Ranking nanobody variants against a DUF4258 protein

The target is a DUF4258 domain-containing protein from Cyanophyceae: MQEVSYNPVHCIRQTEEPEILVNFILSHHAEEKIIQRQISLKILQDILNNPEQILEEDGLKVYQGTFVAINNKTYLLRIYINDLVEPQKIVTLYVTSKLRKYRQLSNES

The starting binder is a 115-residue nanobody: QLQLVESGGGLVQAGGSMRLSCAASRNIDYYFVGWHRQAPGKQRELVAKILSSFTYYADSVKGRFTISRDNTKNTVYLQMNSLKVEDTAVYYCAAKDIENRESYWGQGTQVTVSS

The predicted pose of the binder on its target:
Amino acid sequence: MQEVSYNPVHCIRQTEEPEILVNFILSHHAEEKIIQRQISLKILQDILNNPEQILEEDGLKVYQGTFVAINNKTYLLRIYINDLVEPQKIVTLYVTSKLRKYRQLSNES
Amino acid sequence: QLQLVESGGGLVQAGGSMRLSCAASRNIDYYFVGWHRQAPGKQRELVAKILSSFTYYADSVKGRFTISRDNTKNTVYLQMNSLKVEDTAVYYCAAKDIENRESYWGQGTQVTVSS
Repeated sequence: MQEVSYNPVHCIRQTEEPEILVNFILSHHAEEKIIQRQISLKILQDILNNPEQILEEDGLKVYQGTFVAINNKTYLLRIYINDLVEPQKIVTLYVTSKLRKYRQLSNES
Repeated sequence: QLQLVESGGGLVQAGGSMRLSCAASRNIDYYFVGWHRQAPGKQRELVAKILSSFTYYADSVKGRFTISRDNTKNTVYLQMNSLKVEDTAVYYCAAKDIENRESYWGQGTQVTVSS
């Protein structure tokens, strides 16, 4: 396979992962948070494939995007990624309803 | 409010080893936790920091210092090996909440490396 350029959207590895989707591994901590917070793996995969923003914080990349939960409320999923290792590693993640706060903060160093 | 308590400092001969501990008053899963140090007359500098599996080290300590965490005890450690006189400083534990960006600091612990 010859993949010399990167789509900024990468997928987490799971069963039946296409080649562009096999770029991330979960840390044990991230796996625990997915289970504990009942985060949809589908939503995680969708946002990794097509993030609304990719930010940099404290040496990590932050993939983020919104989704609508069962309660019809919009939330932001923020995914911290160490892209200095191969495959890239999902370090941690969390969900927040404070959408404007994080989009505004993307313009700060 | 998050409280941080450092321990493990003291006097050690050059070439020796020492482990610092930083005990947090509550869960630190969503905090960058790190060690900073300040030598007399110098500015405080970042030594190492950790978030989950991600670690960072200042060039001056790479290969000699190791940061680690024990989530069951809400504690972060700094293992310092091959200590040099230049490592003499007050070492501070600091935690930065990745969600709200607030920072919290411990009171510091003295590390003195004698030749």

The site centers on target strands carrying Leu60, Tyr80, Val91, Thr92 and Tyr94, a surface suited to nonpolar packing. Around them lie acidic Glu57 and Asp58, basic Lys89, and helices bearing His29, Lys33, Arg37 and Lys101. The nanobody meets this surface with all three binding loops, CDR1, CDR2 and CDR3.

Every structure and outcome here is computed, and nothing is measured. Each candidate is made from and compared with the template, the best design so far. Mutations are always in the binder, and numbering runs sequentially along each chain, without an antibody scheme.

1. Would you keep serine 52 to asparagine with serine 53 to phenylalanine? In CDR2, Ser52 rests against target His29 and Val91, hydrogen bonding to the latter's backbone, while Ser53 only grazes the target. Result: Drop it; predicted binding suffers badly. No reliable pose emerges. The larger side chains may crowd this turn, but neither can be blamed alone.

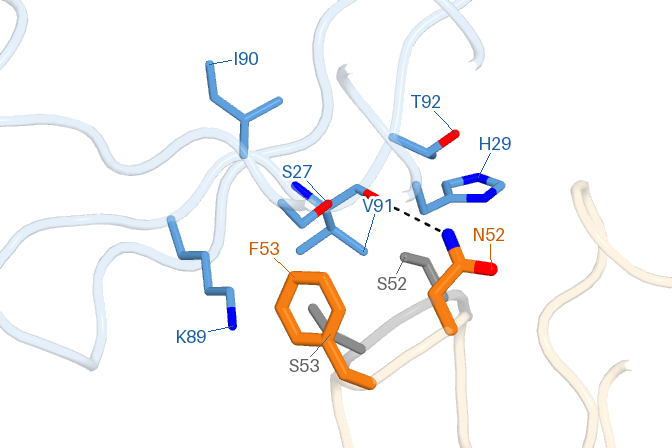
Serine 52 to asparagine and serine 53 to phenylalanine, with old side chains gray, new ones orange, and target residues, including His29, Lys89 and Val91, blue. The close-ups each come from a single predicted structure, whose polar contacts are dashed; only those that persist from model to model count as bonds in the text.

2. Does binding rise after serine 52 to alanine and asparagine 100 to aspartate? Ser52 has that bond to target Val91, and Asn100 in CDR3 brushes target Lys101. Result: Yes, predicted binding rises, and this becomes the template. Ala52 keeps only the contact with target His29, and Asp100 stays peripheral. These contacts do not explain the gain.

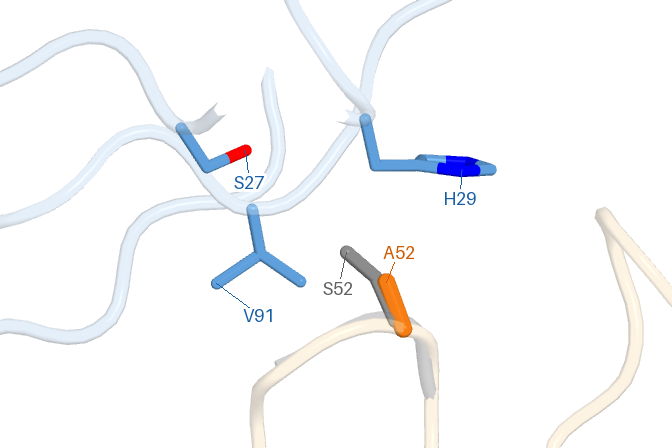
Serine 52 to alanine, beside target Ser27, His29 and Val91.

3. If we change serine 53 to aspartate, does binding go down? Ser53 sits loosely by target Ser27, Lys89 and Val91. Result: No, it is predicted to go up, and the mutation carries forward. Asp53 forms a salt bridge with target Lys89. Pairing opposite charges likely makes a nearly idle position useful.

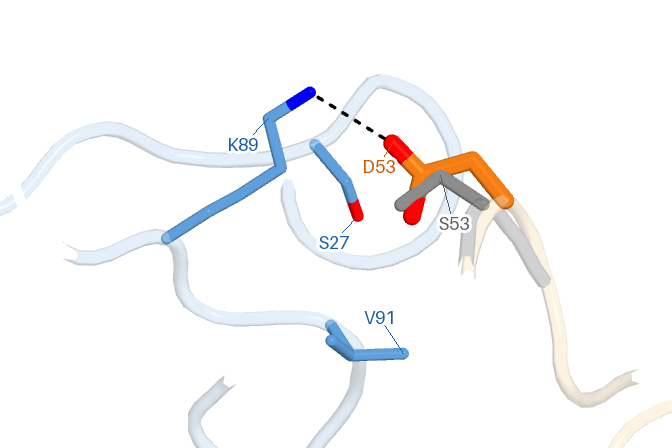
Serine 53 to aspartate, beside target Ser27, Lys89 and Val91.

4. How does alanine 52 to tyrosine with phenylalanine 54 to leucine compare with the template? Ala52 touches target His29, while Phe54, also in CDR2, covers target Leu60, Asn82 and Val91. Result: It is predicted to fall far short. The candidate has no dependable pose. Tyrosine may be too bulky, and leucine may cover the patch less fully than a ring.

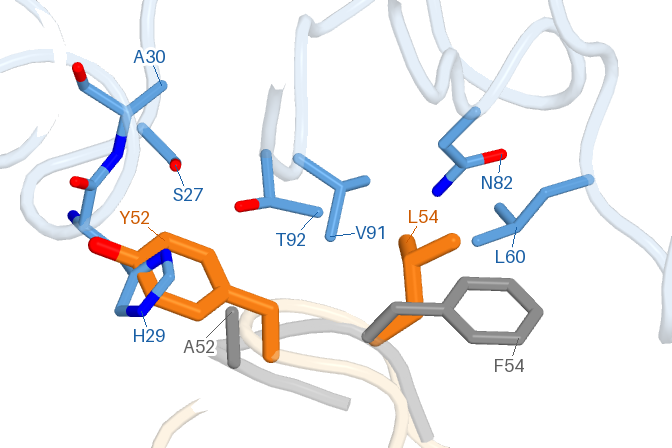
Alanine 52 to tyrosine and phenylalanine 54 to leucine, overlaid on the template's pose near target His29, Leu60 and Val91.

5. What follows from aspartate 53 to serine and serine 103 to arginine? Asp53 pairs with target Lys89, whereas Ser103 in CDR3 has no lasting target contact. Result: Predicted binding becomes weaker. Ser53 cannot make the salt bridge, and Arg103 finds no steady partner. Given candidate 3, the lost charge pair is the likely cause.

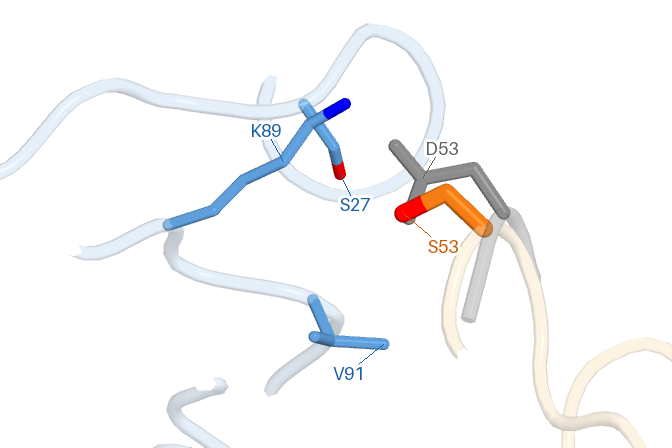
Aspartate 53 to serine, beside target Ser27, Lys89 and Val91.

6. Would you keep tyrosine 30 to asparagine? In CDR1, Tyr30 lies against target Lys33, Arg37 and Tyr94 and hydrogen bonds to the backbone of target Leu93. Result: Either way; predicted binding hardly shifts, so the template stays. Asn30 merely skims target His29 and Lys33, and binder Asp29 loses its packing against that lysine. The ring may contribute less than its contacts suggest.

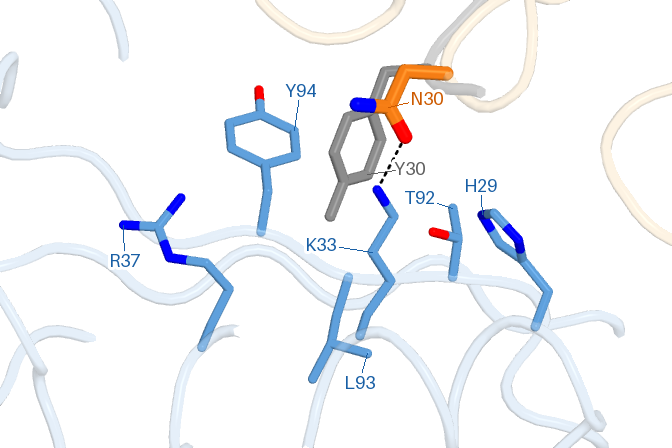
Tyrosine 30 to asparagine, near target His29, Lys33 and Tyr94.

7. Does binding rise after aspartate 53 to serine and arginine 101 to aspartate? Asp53 bridges to target Lys89. Arg101 in CDR3 pairs with target Glu57, touches target Leu105 and sits near the like-charged target Arg78. Result: No, predicted binding falls. Asp101 gains a salt bridge to target Lys101 but faces the negative Glu57, and Ser53 gives up its bridge. That loss alone could explain a decline, so the effect of reversing the charge is uncertain.

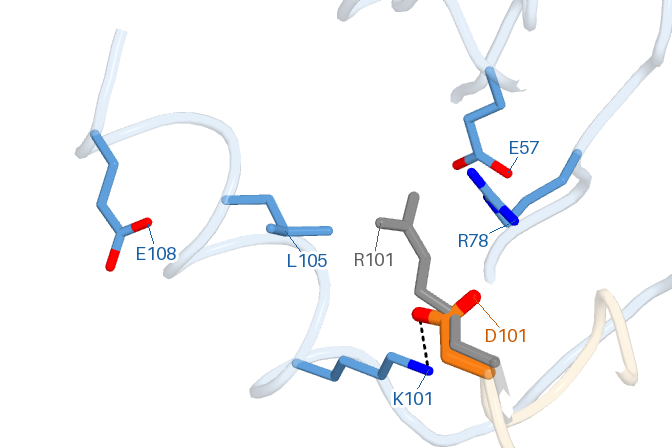
Arginine 101 to aspartate, near target Glu57, Arg78 and Lys101.

8. If we change aspartate 29 to asparagine, does binding go down? This CDR1 residue leans on target Lys33 and forms a salt bridge with it. Result: Yes, predicted binding drops sharply. Asn29 makes a backbone hydrogen bond with target His29 instead, and binder Tyr30 loses its hold on target Leu93 and Tyr94. New contacts elsewhere do not compensate. Since the two side chains are similar in shape, the negative charge is probably what matters.

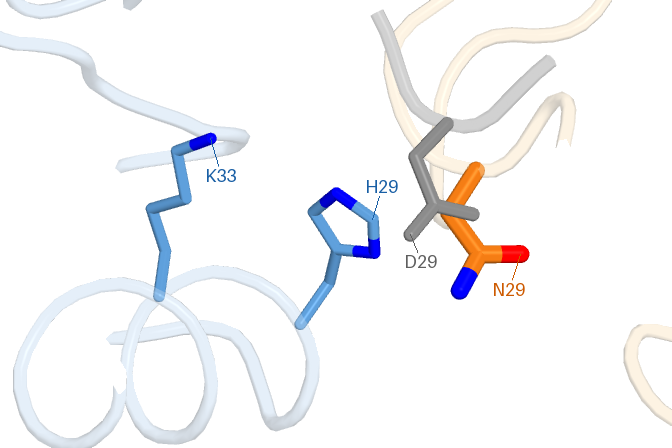
Aspartate 29 to asparagine, beside target His29 and Lys33.

9. How does leucine 51 to threonine with glutamate 99 to isoleucine fare? Leu51 in CDR2 sits on target Val91 and Thr92. Glu99 in CDR3 meets target Tyr94 and has a backbone hydrogen bond with target Lys101. Result: It is expected to underperform the template greatly. With no trustworthy pose, the cause stays open, though the shorter, more polar threonine may weaken nonpolar packing.

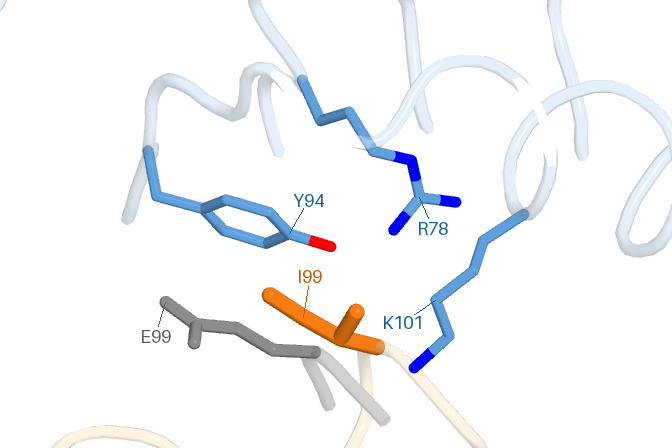
Glutamate 99 to isoleucine, overlaid on the template's pose near target Arg78, Tyr94 and Lys101.

10. What does glutamate 99 to valine do by itself? The same contacts with target Tyr94 and Lys101 are at stake. Result: Predicted binding is essentially unchanged, and the template keeps glutamate. Val99 preserves both contacts and also touches target Gln2. Neither packing nor a backbone bond requires a charge, which may explain the tolerance in this template.

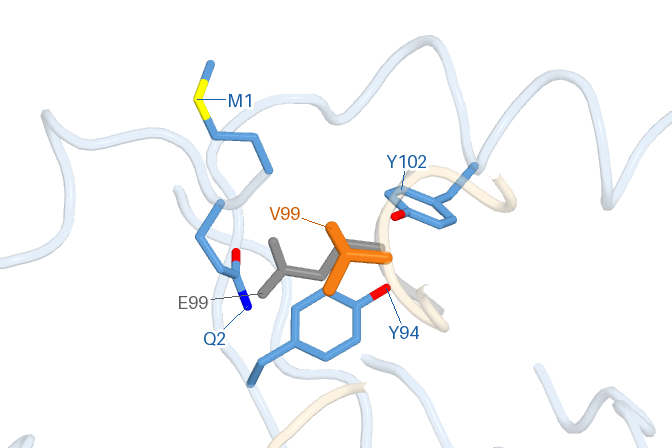
Glutamate 99 to valine, near target Gln2, Tyr94 and Tyr102.

11. Would you keep tyrosine 30 to glutamine with phenylalanine 32 to lysine? Tyr30 contacts target Lys33, Arg37, Leu93 and Tyr94, and its CDR1 neighbor Phe32 rests on target Asp58 and Leu60. Result: Drop it; predicted binding suffers. Gln30 makes no stable contact. Lys32 bridges to target Glu57 and Asp58, but binder Lys96 loses its own bridge to that aspartate. The new lysine may compete for an occupied partner while sacrificing ring packing.

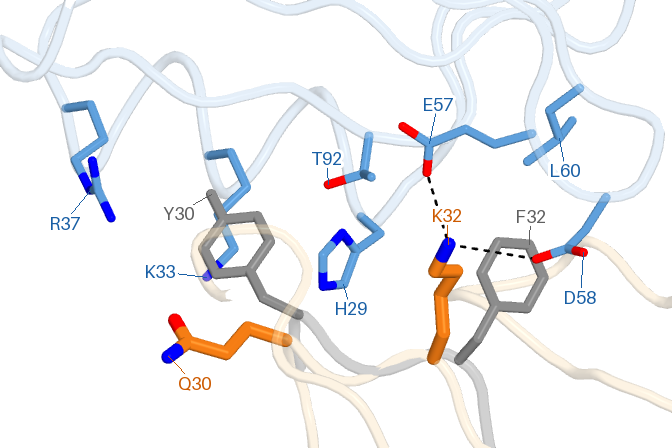
Tyrosine 30 to glutamine and phenylalanine 32 to lysine, near target Lys33, Glu57 and Asp58.

12. Does binding rise after phenylalanine 32 to tyrosine and alanine 52 to leucine? Phe32 touches target Asp58 and Leu60, and Ala52 touches target His29. Result: No, it is predicted to fall steeply. Tyr32 hydrogen bonds to the backbone of target Glu57, and Leu52 extends to target Val91 and Thr92. However, binder Asp29 loses its bridge to target Lys33. The added bulk may shift the loops at the expense of that valuable pair.

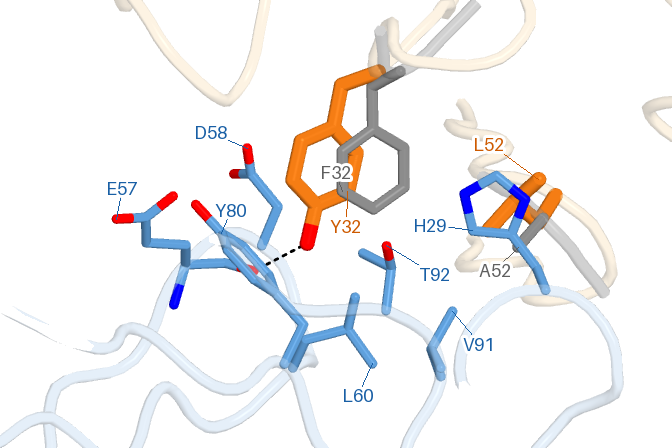
Phenylalanine 32 to tyrosine and alanine 52 to leucine, near target His29, Glu57 and Val91.

13. If we introduce tyrosine 30 to glutamine and aspartate 100 to asparagine, does binding go down? Tyr30 spans target Lys33, Arg37, Leu93 and Tyr94, while Asp100 grazes target Lys101. Result: No, predicted binding goes up, and both mutations enter the template. Gln30 hydrogen bonds to target His29, Thr92 and the Leu93 backbone, binder Glu99 gains a salt bridge to target Arg37, and Asn100 remains marginal. The polar network plausibly drives the gain, though its absence in candidate 11 suggests it depends on the surrounding residues.

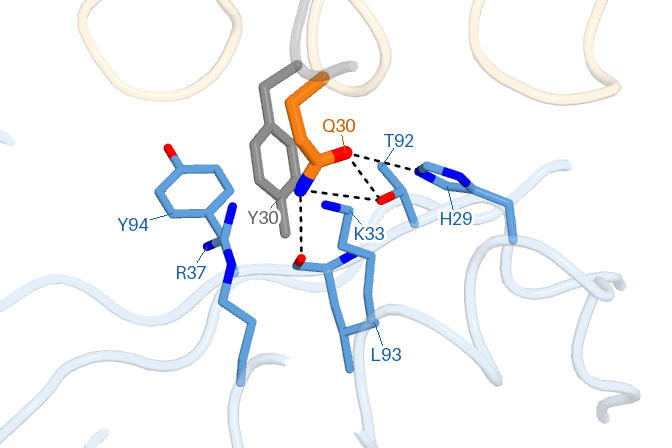
Tyrosine 30 to glutamine, near target His29, Thr92 and Leu93.

14. How does aspartate 29 to glutamate with asparagine 100 to tyrosine compare? Asp29 now contacts target His29 as well as pairing with target Lys33, and Asn100 brushes target Lys101. Result: It is predicted to underperform the template. Glu29 keeps the salt bridge but loses the backbone bond with target His29, while Tyr100 only skims target Lys98. The longer acid may fit less neatly, although its effect is not isolated.

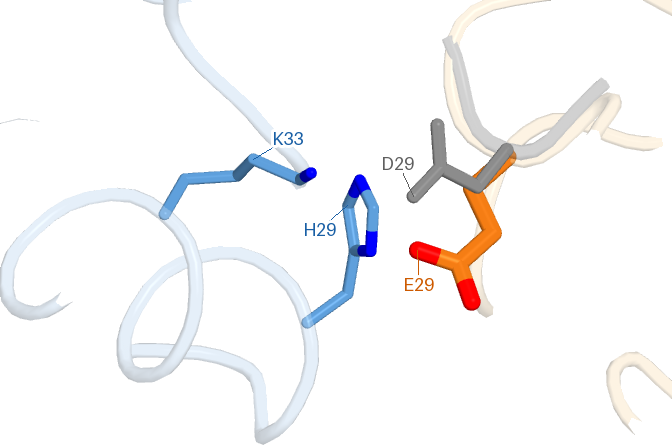
Aspartate 29 to glutamate, beside target His29 and Lys33.

15. What consequence does glutamate 99 to leucine have? In this template, Glu99 bridges to target Arg37, lies against target Tyr94 and has a backbone bond with target Tyr102. Result: Predicted binding becomes much weaker. Leu99 retains the latter contacts but loses the bridge, and binder Gln30's network partly unravels. The charge probably matters once it has a partner, which it lacks in the template that tolerates valine.

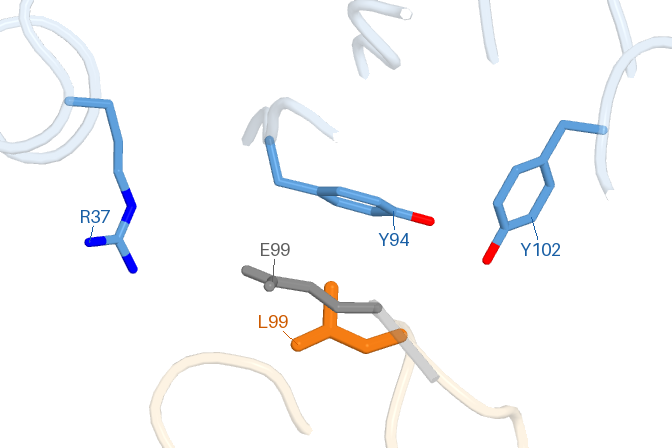
Glutamate 99 to leucine, near target Arg37, Tyr94 and Tyr102.

16. Would you keep leucine 51 to isoleucine with phenylalanine 54 to valine? Leu51 covers target Val91 and Thr92, and Phe54 covers target Leu60, Asn82 and Val91. Result: Drop it; predicted binding suffers heavily. Ile51 loses target Thr92, Val54 loses target Leu60, and binder Gln30 sheds hydrogen bonds. These side chains, both branched close to the backbone, probably fill the strand surface less well.

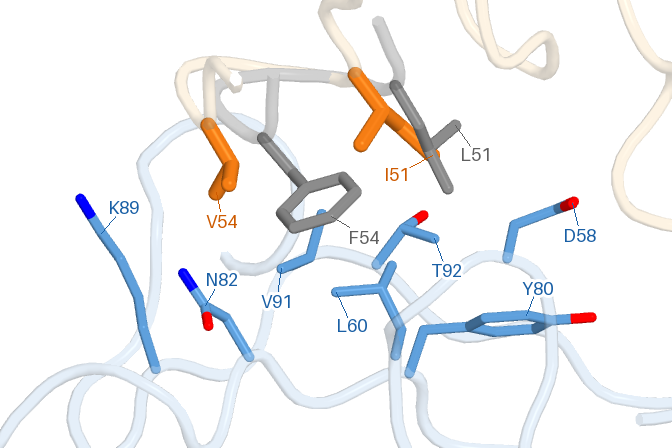
Leucine 51 to isoleucine and phenylalanine 54 to valine, near target Leu60, Val91 and Thr92.

17. Does binding rise after glutamate 99 to tryptophan and arginine 101 to histidine? The original residues form salt bridges with target Arg37 and Glu57, respectively. Result: No, computed binding falls a long way. Trp99 still meets target Tyr94 and His101 hydrogen bonds to target Glu57, but both bridges vanish and binder Gln30 loosens. Lost charge pairing is again a likely reason.

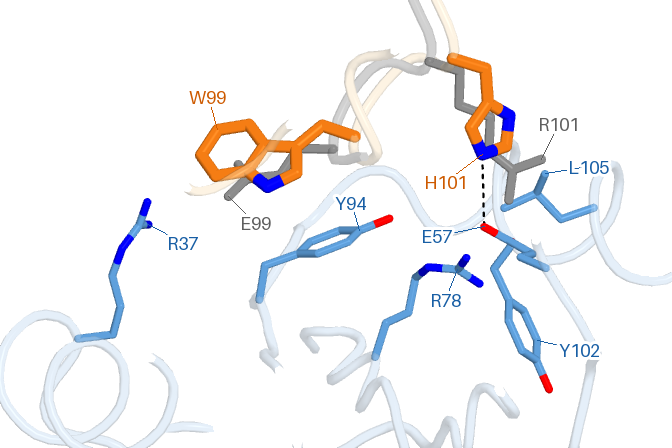
Glutamate 99 to tryptophan and arginine 101 to histidine, near target Arg37, Glu57 and Tyr94.

18. If we introduce glutamine 30 to tyrosine and alanine 52 to valine, does binding go down? Gln30 bonds to target His29, Thr92 and Leu93, and Ala52 touches the same histidine. Result: Yes, predicted binding drops. Tyr30 bonds to target Arg37 and Leu93 but not His29 or Thr92. Val52 adds contact with target Val91, while binder Leu51 loses target Thr92. Both the altered polar network and the extra bulk may contribute.

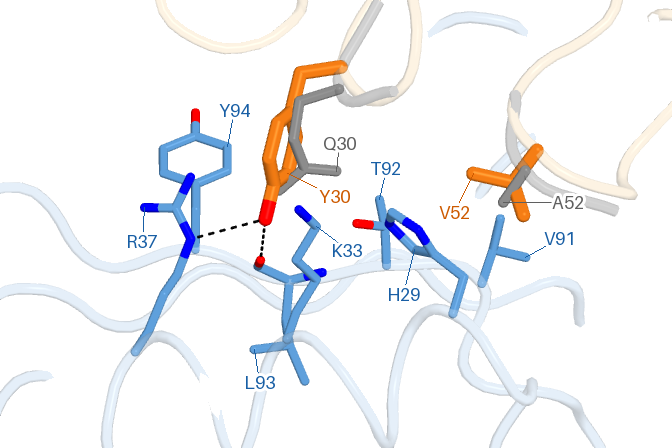
Glutamine 30 to tyrosine and alanine 52 to valine, near target His29, Arg37 and Thr92.

19. How does leucine 51 to isoleucine with phenylalanine 54 to alanine fare? Together, the original pair covers target Leu60, Asn82, Val91 and Thr92. Result: It is predicted to trail the template by a wide margin. Ile51 makes only glancing contact, and Ala54 reaches target Leu60 and Val91 but not Asn82. As in candidate 16, thinner packing is the likely cost, with neither mutation tested alone.

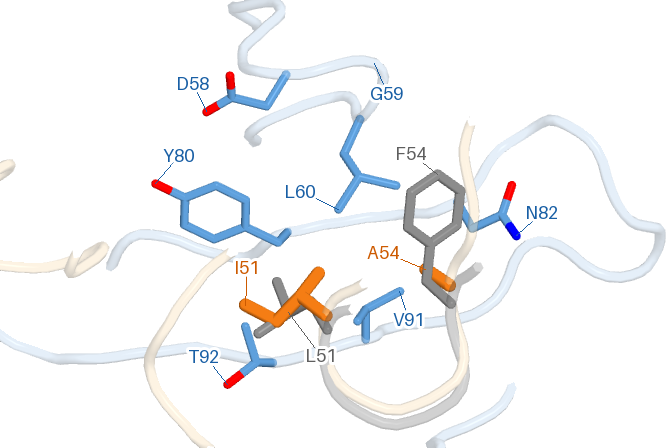
Leucine 51 to isoleucine and phenylalanine 54 to alanine, near target Leu60, Asn82 and Val91.

The best design overall is candidate 13, predicted to bind far better than the start. It carries tyrosine 30 to glutamine, serine 52 to alanine and serine 53 to aspartate, with position 100 back at its original asparagine.

Its sequence is: QLQLVESGGGLVQAGGSMRLSCAASRNIDQYFVGWHRQAPGKQRELVAKILADFTYYADSVKGRFTISRDNTKNTVYLQMNSLKVEDTAVYYCAAKDIENRESYWGQGTQVTVSS

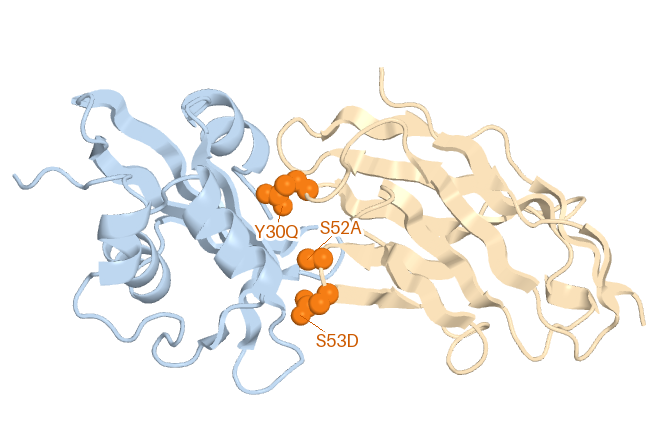
The final complex, with the target pale blue, the binder pale orange, and side chains that differ from the start as orange spheres.

What does this target want from a binder? The predictions favor a nonpolar center surrounded by matched charges. Binder Leu51 and Phe54 cover the strands around target Val91, binder Phe32 meets target Leu60, and binder Ile98, never varied here, rests on target Tyr80 and Tyr94.

Around that center, they favor acidic binder residues Asp29, Asp53 and Glu99 facing target Lys33, Lys89 and Arg37, respectively, each pairing supported by a single mutation. Binder Lys49 and Lys96, also never varied, complement target Asp58, and binder Arg101 pairs with target Glu57. A small alanine appears to suit binder position 52, and glutamine suits position 30 when it can form its hydrogen bonds.

The predictions argue against removing those paired charges, enlarging position 52, or trimming the packing at positions 51 and 54, though the last two lessons rest on combined mutations. They also discourage adding a new contact at the cost of an established salt bridge.